The target was a DUF4365 domain-containing protein from a Chloroflexota bacterium.

Target sequence: MADASADRALSFVVEQLAQRDLMLFRPIGTSMEVDLAVRGGDGRYVEVRVRSAADGTRTFEVPRLRDRPNLFIVGVVWDGGAPSESWVLPAHVFDRFADGAPNGPRTLDLDADEAEPLGERLAVYKDRWALIAEFSKFHSTLSDPLALQVPLAMG

Starting minibinder sequence: MSERERLEYALRLFARILEIIRRMRRARGGGEEDRVIAQAYIEYALYYIAEYADDREERRELERFFKALLRGEDAEEVYREFLEYYRRRLR

Co-folded model of the target and the binder:
């Protein structure tokens, strides 16, 4: 658990999210397998699980994935000890493309398939911190159907 | 999830997608990030519907709206149709 690259990956992700003025929380305990929580304006949370790519690879491993609509897997790829890529993946995307049994370890290798590398197929998620930021802006105040009639009136 | 909760969540996703599309159109320089974000949200909405819709009719009806967005249909018109569907189901 106290892997130096894992600590650096988490610190990097915290820095990126903090730059977007997001309210960040570290969960106490590990029962939810979540590294960070981002509180939305409506009090709901976006959950983030951070994975550091194995040294010299673009491969992310998750020991056990419990897919939830509000969960993102954020993978950090390294070059010369510095973060070179970040992959902001909704958990269901990770689940769909990762190898492994549903109740066991899952592995997502961005370099899989030389002809159509997975990283190219998933390029929309590369460095896409805005997915978390925009998703965290969901508002619970939308429980009133009439409030939804003019979501972008002030465009 | 109750039907109200599912429909409200789908409507929130749609409203958010519409906001991003409107922002993209105002950008005048392409809005590439917003285009990518909107497409990712549409795909997420289709995932949500496939996993959480209670029956085939609900799934088909909800998917129709988001698939129309993915095809590039007029987002404002599709939104008005979605609001009519939403109100009809939750009266």
């Amino acid at each position: 658990m106290a892997d130096a690259s894992a600590d650096r990956a988490l610190s990097f992700v915290v820095e990126q999210l903090a730059q977007r003025d997001l309210m960040l929380f570290r969960p106490i305990g590990t029962s939810m397998e979540v590294d960070l929580a981002v509180r939305g304006g409506d009090g709901r949370y976006v959950e983030v699980r951070v994975r550091s790519a194995a040294d010299g690879t673009r491969t992310f491993e998750v020991p056990r994935l419990r897919d939830r609509p509000n969960l993102f897997i954020v993978g950090v790829v390294w070059d010369g000890g510095a973060p070179s890529e970040s992959w902001v993946l909704p958990a269901h995307v990770f689940d769909r493309f990762a190898d492994g049994a549903p109740n066991g370890p899952r592995t997502l290798d961005l370099d899989a398939d030389e002809a159509e590398p997975l990283g190219e197929r998933l390029a929309v998620y590369k460095d896409r911190w805005a997915l978390i930021a925009e998703f965290s802006k969901f508002h619970s105040t939308l429980s009133d159907p009439l409030a939804l009639q003019v979501p972008l009136a002030m465009g | 999830m109750s039907e109200r909760e599912r429909l409200e969540y789908a409507l929130r996703l749609f409203a958010r997608i519409l906001e991003i599309i409107r922002r993209m159109r105002r950008a005048r320089g392409g809005g590439e990030e917003d285009r990518v974000i909107a497409q990712a949200y549409i795909e997420y909405a289709l995932y949500y519907i496939a996993e959480y819709a209670d029956d085939r009719e609900e799934r088909r009806e909800l998917e129709r709206f988001f698939k129309a967005l993915l095809r590039g249909e007029d987002a404002e018109e599709v939104y008005r149709e979605f609001l009519e569907y939403y109100r009809r189901r939750l009266r």

All structures and binding outcomes below were computed, and no affinity was measured.

The first design carried R12L in binder helix 1, where the arginine had rested against target F138 and L142, close to the like charge of target R44. Predicted affinity was essentially unchanged, and the starting sequence remained the parent. In a shifted pose, the leucine touched target L142 and L148, apparently trading one set of contacts for another of similar value.

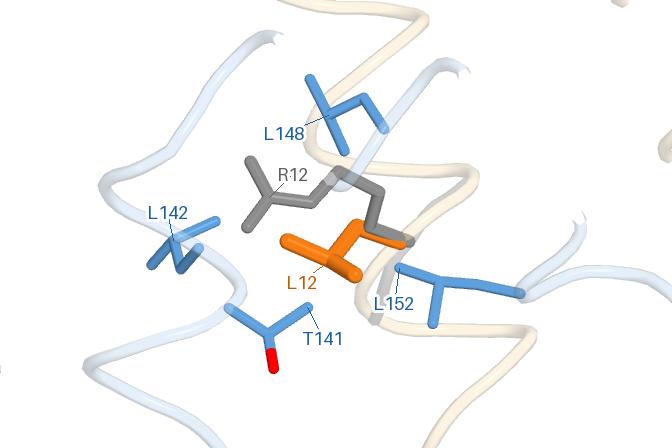
R12L near target T141, L142, L148 and L152, with the old binder overlaid on the new pose (old side chain gray, new orange, target residues blue). Only one of the repeated predictions is pictured each time, with dashes for its possible hydrogen bonds; only those that persist from model to model count as bonds in the text.

A40V replaced an alanine in binder helix 2 that only grazed target L131. Predicted affinity rose sharply, and this design became the parent. The binder repositioned, with valine packed against target Y125 and L131. The branched side chain probably filled hydrophobic space that a methyl group had left open.

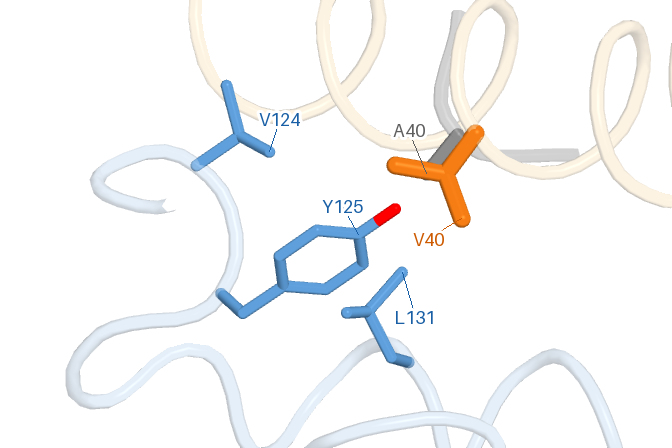
A40V with target V124, Y125 and L131.

V36I and Y41M were combined in helix 2. V36 had contacted target V124 and R128, while Y41 had packed against target E134 and F135 and hydrogen-bonded to the backbone of L131 and F135. The pair came out ahead in the prediction and was carried forward. I36 kept the valine's partners, whereas M41 retained only F135, and the altered pose relieved a like-charge approach between binder R16 and target K137. Better nonpolar fit may have outweighed the lost hydrogen bonds, but neither substitution could be credited separately.

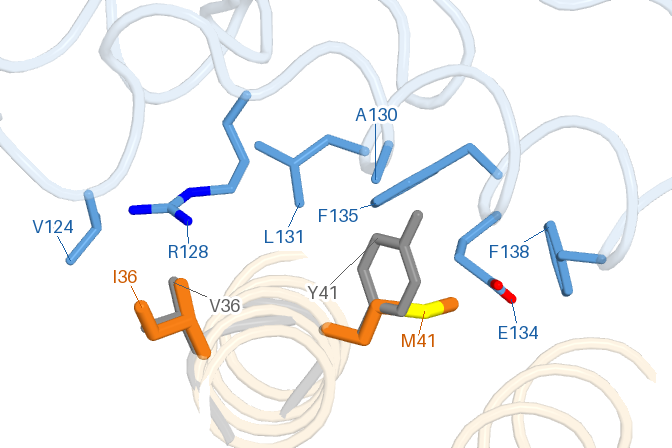
Y41M and V36I with target V124, R128, L131, E134 and F135.

V40M changed the binder valine lying against target Y125 and L131. It was predicted to be very harmful and was discarded. No reliable pose emerged. Given the gain from alanine to valine, the site seemed to accommodate a compact branched group but not the longer methionine.

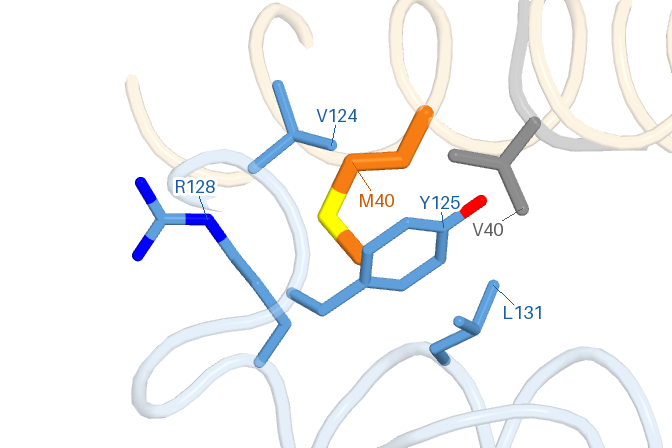
V40M with target V124, Y125, R128 and L131.

The next design paired E33K with M41S. Binder E33 had formed a salt bridge with target R128, and M41 had leaned on target F135. The design came out far behind the parent in the prediction, and its placement on the target was uncertain. Lysine would bring a positive charge toward R128 and serine would offer F135 little nonpolar surface, so either could have been responsible.

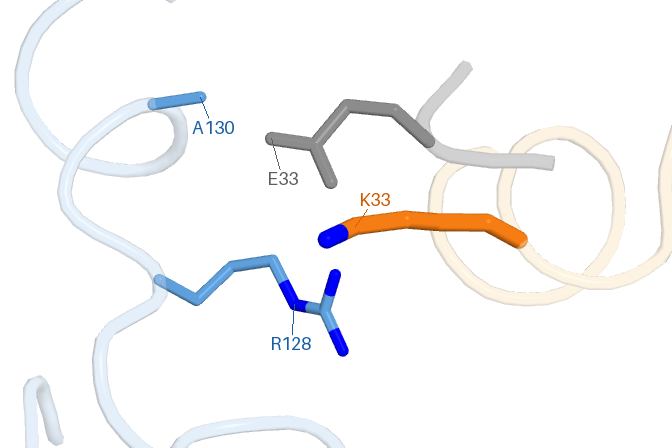
E33K near target R128 and A130, with the variant overlaid on the earlier design's pose.

R16D was tested with I36W. Binder R16 had made a salt bridge with target E134 and lain along K137 and F138, while I36 had touched target V124 and R128. Predicted affinity fell steeply, and the parent was kept. In the rearranged complex, D16 touched F138 and hydrogen-bonded to target S140 but no longer engaged E134 or K137. W36 kept the same neighbors, and binder I37 lost target L131. An acid is a poor partner for E134, although the bulky tryptophan may also have displaced the binder.

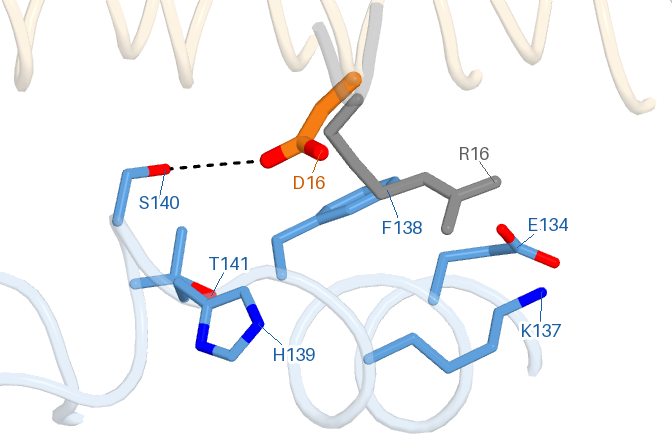
R16D with target E134, K137, F138 and S140.

R12E, L13A and R16V altered one face of helix 1. Binder R12 had contacted target L142 and sat near R44, L13 had packed against target F138, and R16 had engaged target E134, K137 and F138. Together they were expected to reduce affinity greatly and were dropped. The complex could not be modelled with confidence. Shortening residues 13 and 16 plausibly uncovered F138 while also removing the salt bridge to E134.

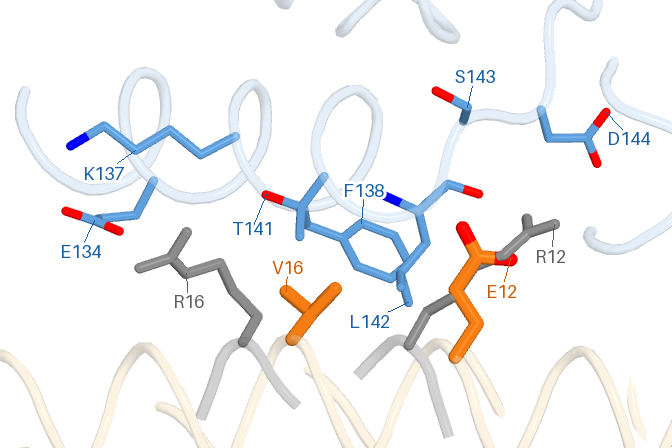
R12E and R16V near target E134, K137, F138 and L142, with the variant overlaid on the earlier design's pose.

Another design combined M1L, at a terminal residue with no persistent target contact, and R16L, at the binder's partner for target E134, K137 and F138. It finished well behind the parent in the prediction. L1 stayed off the interface and L16 kept only F138. As the pose moved, binder I37 and M41 lost target L131 and F135, respectively. Leucine's inability to bond with E134 was the likelier cause, though it was not tested alone.

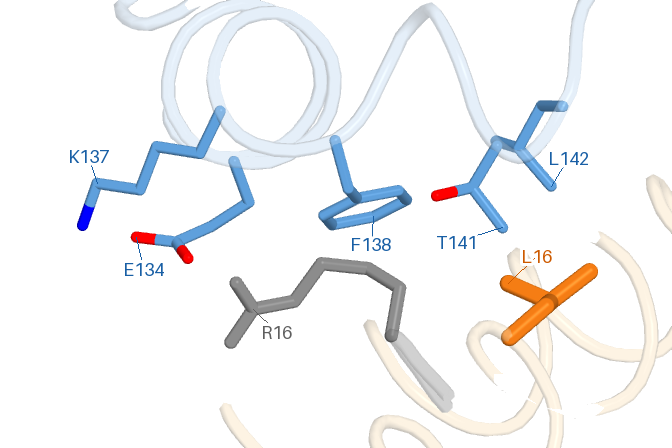
R16L with target E134, K137 and F138.

Y44F removed the hydroxyl from a helix 2 tyrosine that had packed against target P69, H92 and F135 and hydrogen-bonded to the P69 backbone. The substitution was predicted to be helpful and entered the parent. Phenylalanine preserved the same packing partners in an adjusted pose. The ring therefore seemed to be what mattered, and the hydrogen bond may not have repaid the cost of burying a polar group.

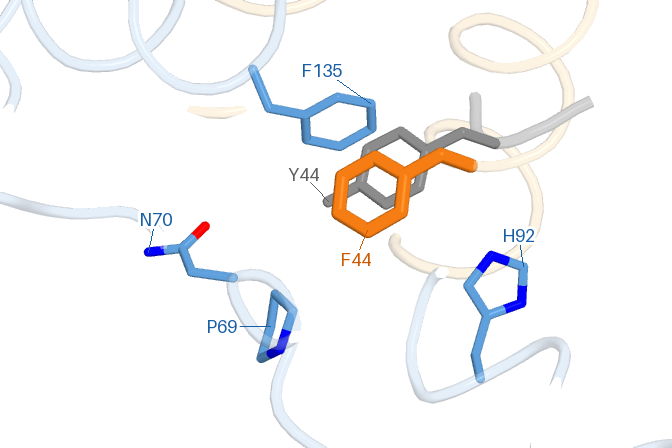
Y44F with target P69, N70, H92 and F135.

R16Y was then examined alone, again replacing the binder arginine that paired with target E134 and lay against K137 and F138. It was predicted to be harmless but offered no clear gain, so the parent stood. Tyrosine hydrogen-bonded to both the side chain and backbone of E134 and kept K137 and F138. Binder M41 gained target F138, while I20 and I37 lost target E134 and L131, respectively. A large side chain that donates hydrogen bonds could apparently stand in for the salt bridge.

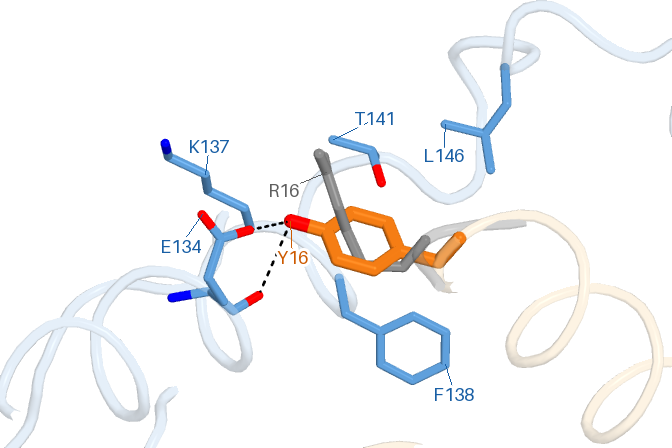
R16Y with target E134, K137 and F138.

R12D was paired with E51R in helix 2. In this parent, binder R12 had touched target F138, L142 and S143, hydrogen-bonded to the L142 backbone and remained near target R44. E51 had no lasting target contact. The design came out level in the prediction and was not adopted. D12 only brushed target R44, F138 and H139, while R51 formed a salt bridge with target D67. Improved charge matching may have offset the lost packing.

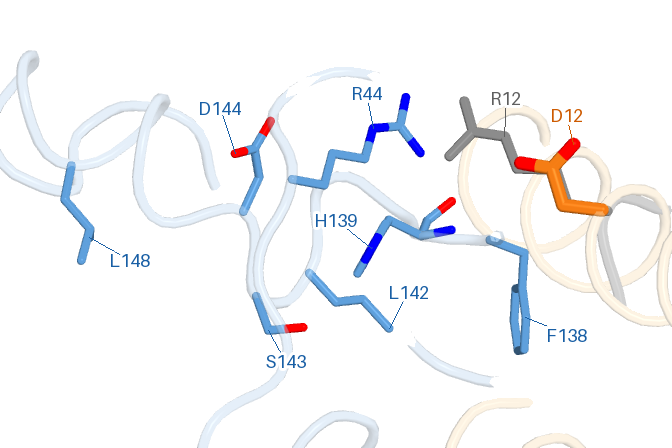
R12D with target R44, F138, H139, L142 and S143.

L13D, L18E and F44L were introduced together. Binder L13 had rested on target F138, L18 had no regular target contact, and F44 had sat among target P69, H92 and F135. Predicted affinity fell markedly, and the design was set aside. With no dependable pose, the cause remained open. Aspartate would suit the F138 ring poorly, leucine would remove aromatic packing at position 44, and glutamate at 18 might disturb the binder's own fold.

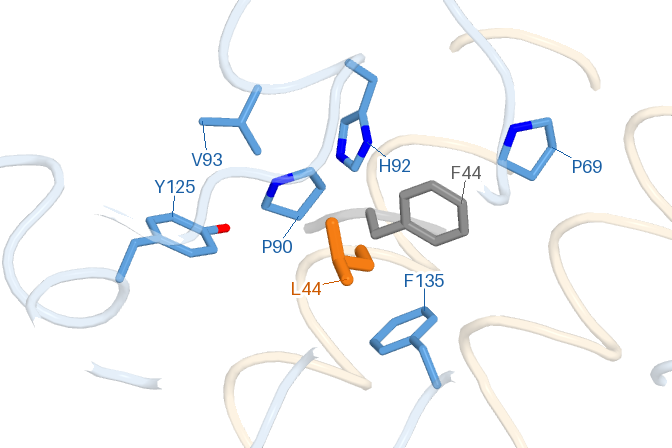
F44L with target P69, H92, Y125 and F135.

L13R was combined with Y79R and Y86I. Of the original binder residues, only L13 had a stable target contact in the parent, against F138. The combination was predicted to be strongly harmful and was rejected. None of the new side chains held on to the target, and binder Y9, I20 and I37 lost target F138, E134 and L131, respectively. Losing nonpolar cover on F138 was a plausible explanation, but replacing the tyrosines could also have affected the fold.

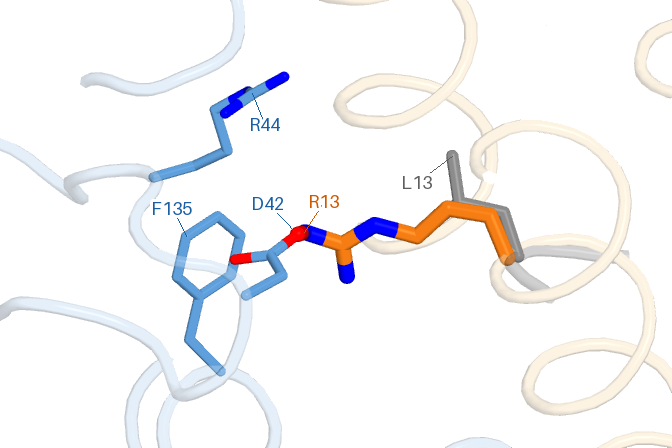
L13R with target D42, R44 and F135, with the old binder overlaid on the new pose.

The following design contained L11M, A15S and F44M. Binder L11 had contacted target L152, A15 had skimmed target L142, and F44 had packed against target P69, H92 and F135. These substitutions were expected to reduce affinity substantially, leaving the parent in place. M11 moved to target L148, which S15 touched lightly. M44 kept H92 and F135 but exchanged P69 for target P90. A flexible chain may have filled this site less well than a flat ring, although the helix 1 changes could have contributed.

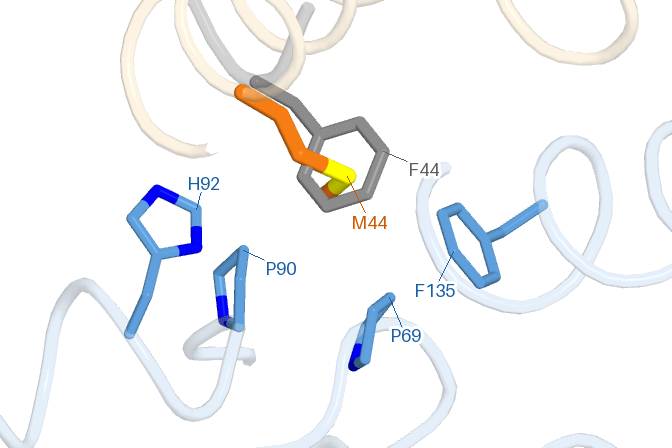
F44M with target P69, P90, H92 and F135.

E8Q, R12D and R16Y were brought together in helix 1. Binder E8 had just reached target L148. R12 had contacted target F138, L142 and S143 near R44, and R16 had engaged target E134, K137 and F138. Predicted affinity rose, making this the new parent. Q8 still only grazed L148, D12 packed against L142 and L148, and Y16 hydrogen-bonded to E134 while covering K137 and F138. Binder Y9 gained L142 and M41 gained F138, although I20 and I37 lost contacts. Because R16Y alone and R12D with E51R had been neutral, the benefit may have come from E8Q or from the combination, which also removed the like-charge approach to R44.

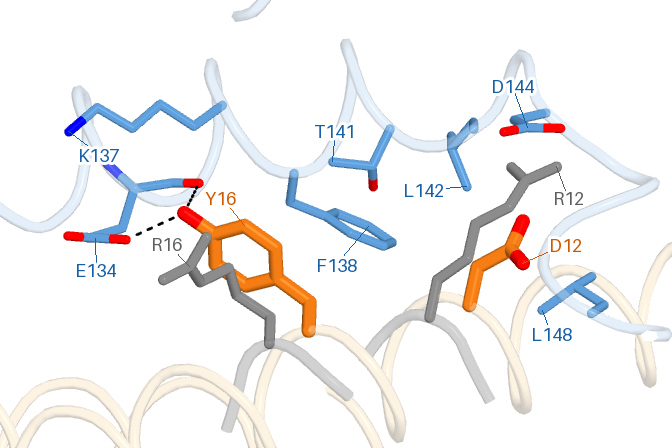
R12D and R16Y with target E134, K137, F138, L142 and L148.

I20K, F44L and Y79E came next. Binder I20 had lightly touched target E134, F44 had contacted target P69 and F135, and Y79 had no sustained target contact. The design came out far behind in the prediction and was not retained. K20 formed a salt bridge with E134, but binder R23 lost its own, and Y16 lost its bond to the E134 backbone. L44 touched target H92 and F135 but not P69, and E79 stayed off the interface. The lysine may simply have displaced existing partners of E134, and losing the ring at position 44 again coincided with a large predicted loss.

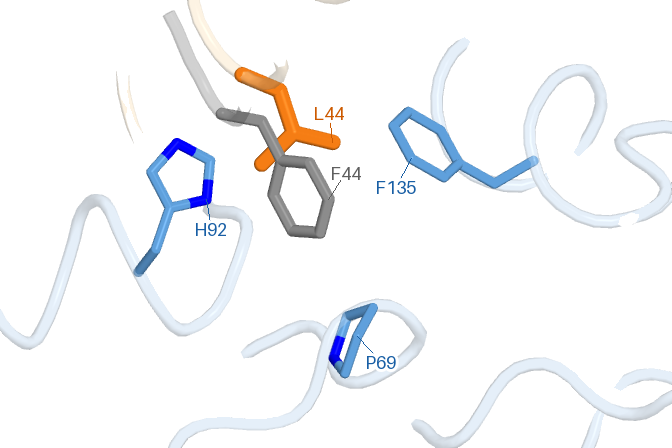
F44L with target P69, H92 and F135.

E51R was revisited with Y86L in helix 4, neither binder position having a persistent target contact in the parent. The pair was expected to enhance affinity and was kept. In the shifted pose, L86 packed against target V150, while R51 merely brushed target D67. The new hydrophobic contact was a plausible source of the gain, but it was not isolated.

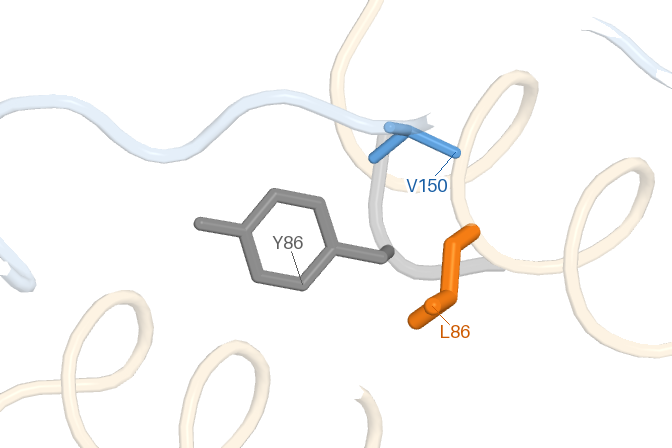
Y86L with target V150.

That design was the best overall. It carried E8Q, R12D, R16Y, V36I, A40V, Y41M, Y44F, E51R and Y86L, had a confidently modelled interface, and came out far ahead of the starting binder in the prediction.

Final sequence: MSERERLQYALDLFAYILEIIRRMRRARGGGEEDRIIAQVMIEFALYYIARYADDREERRELERFFKALLRGEDAEEVYREFLEYLRRRLR

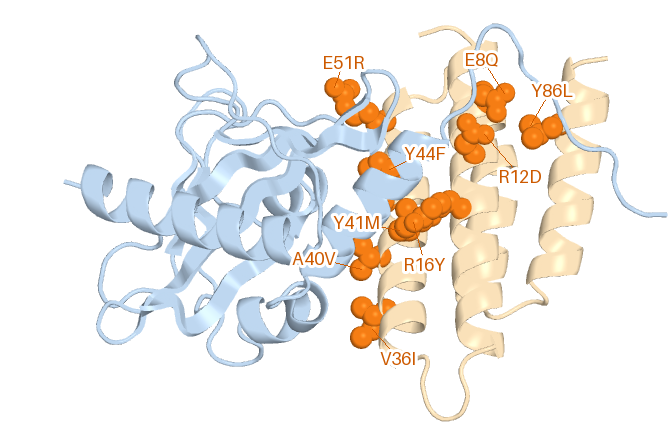
The final complex, with the target pale blue, the binder pale orange and side chains differing from the start shown as orange spheres.

Overall, the predictions favored a closely fitted nonpolar face on binder helix 2. The clearest evidence was for compact valine at position 40, against target Y125 and L131, and phenylalanine at 44, against target P69, H92 and F135. Binder I36 on target V124 and R128, and M41 on target F135 and F138, extended this face. In helix 1, the favored arrangement covered target F138 with Y9 and L13 and placed a large hydrogen-bond donor, arginine or tyrosine, at position 16 beside target E134. Position 12 was more tolerant.

Around this center, the final model paired binder R23 with target E134 and binder E33 with target R128. Binder Y47 hydrogen-bonded to target D67, Q8 and D12 did so to target S143, and L11, L83 and L86 gathered on target V150.

The predictions argued against lengthening residue 40 to methionine. With less certainty, because the substitutions came in groups, they also disfavored losing the ring at 44, small or charged residues at 13, aliphatic or acidic residues at 16, lysine at 20 or 33, tryptophan at 36 and serine at 41.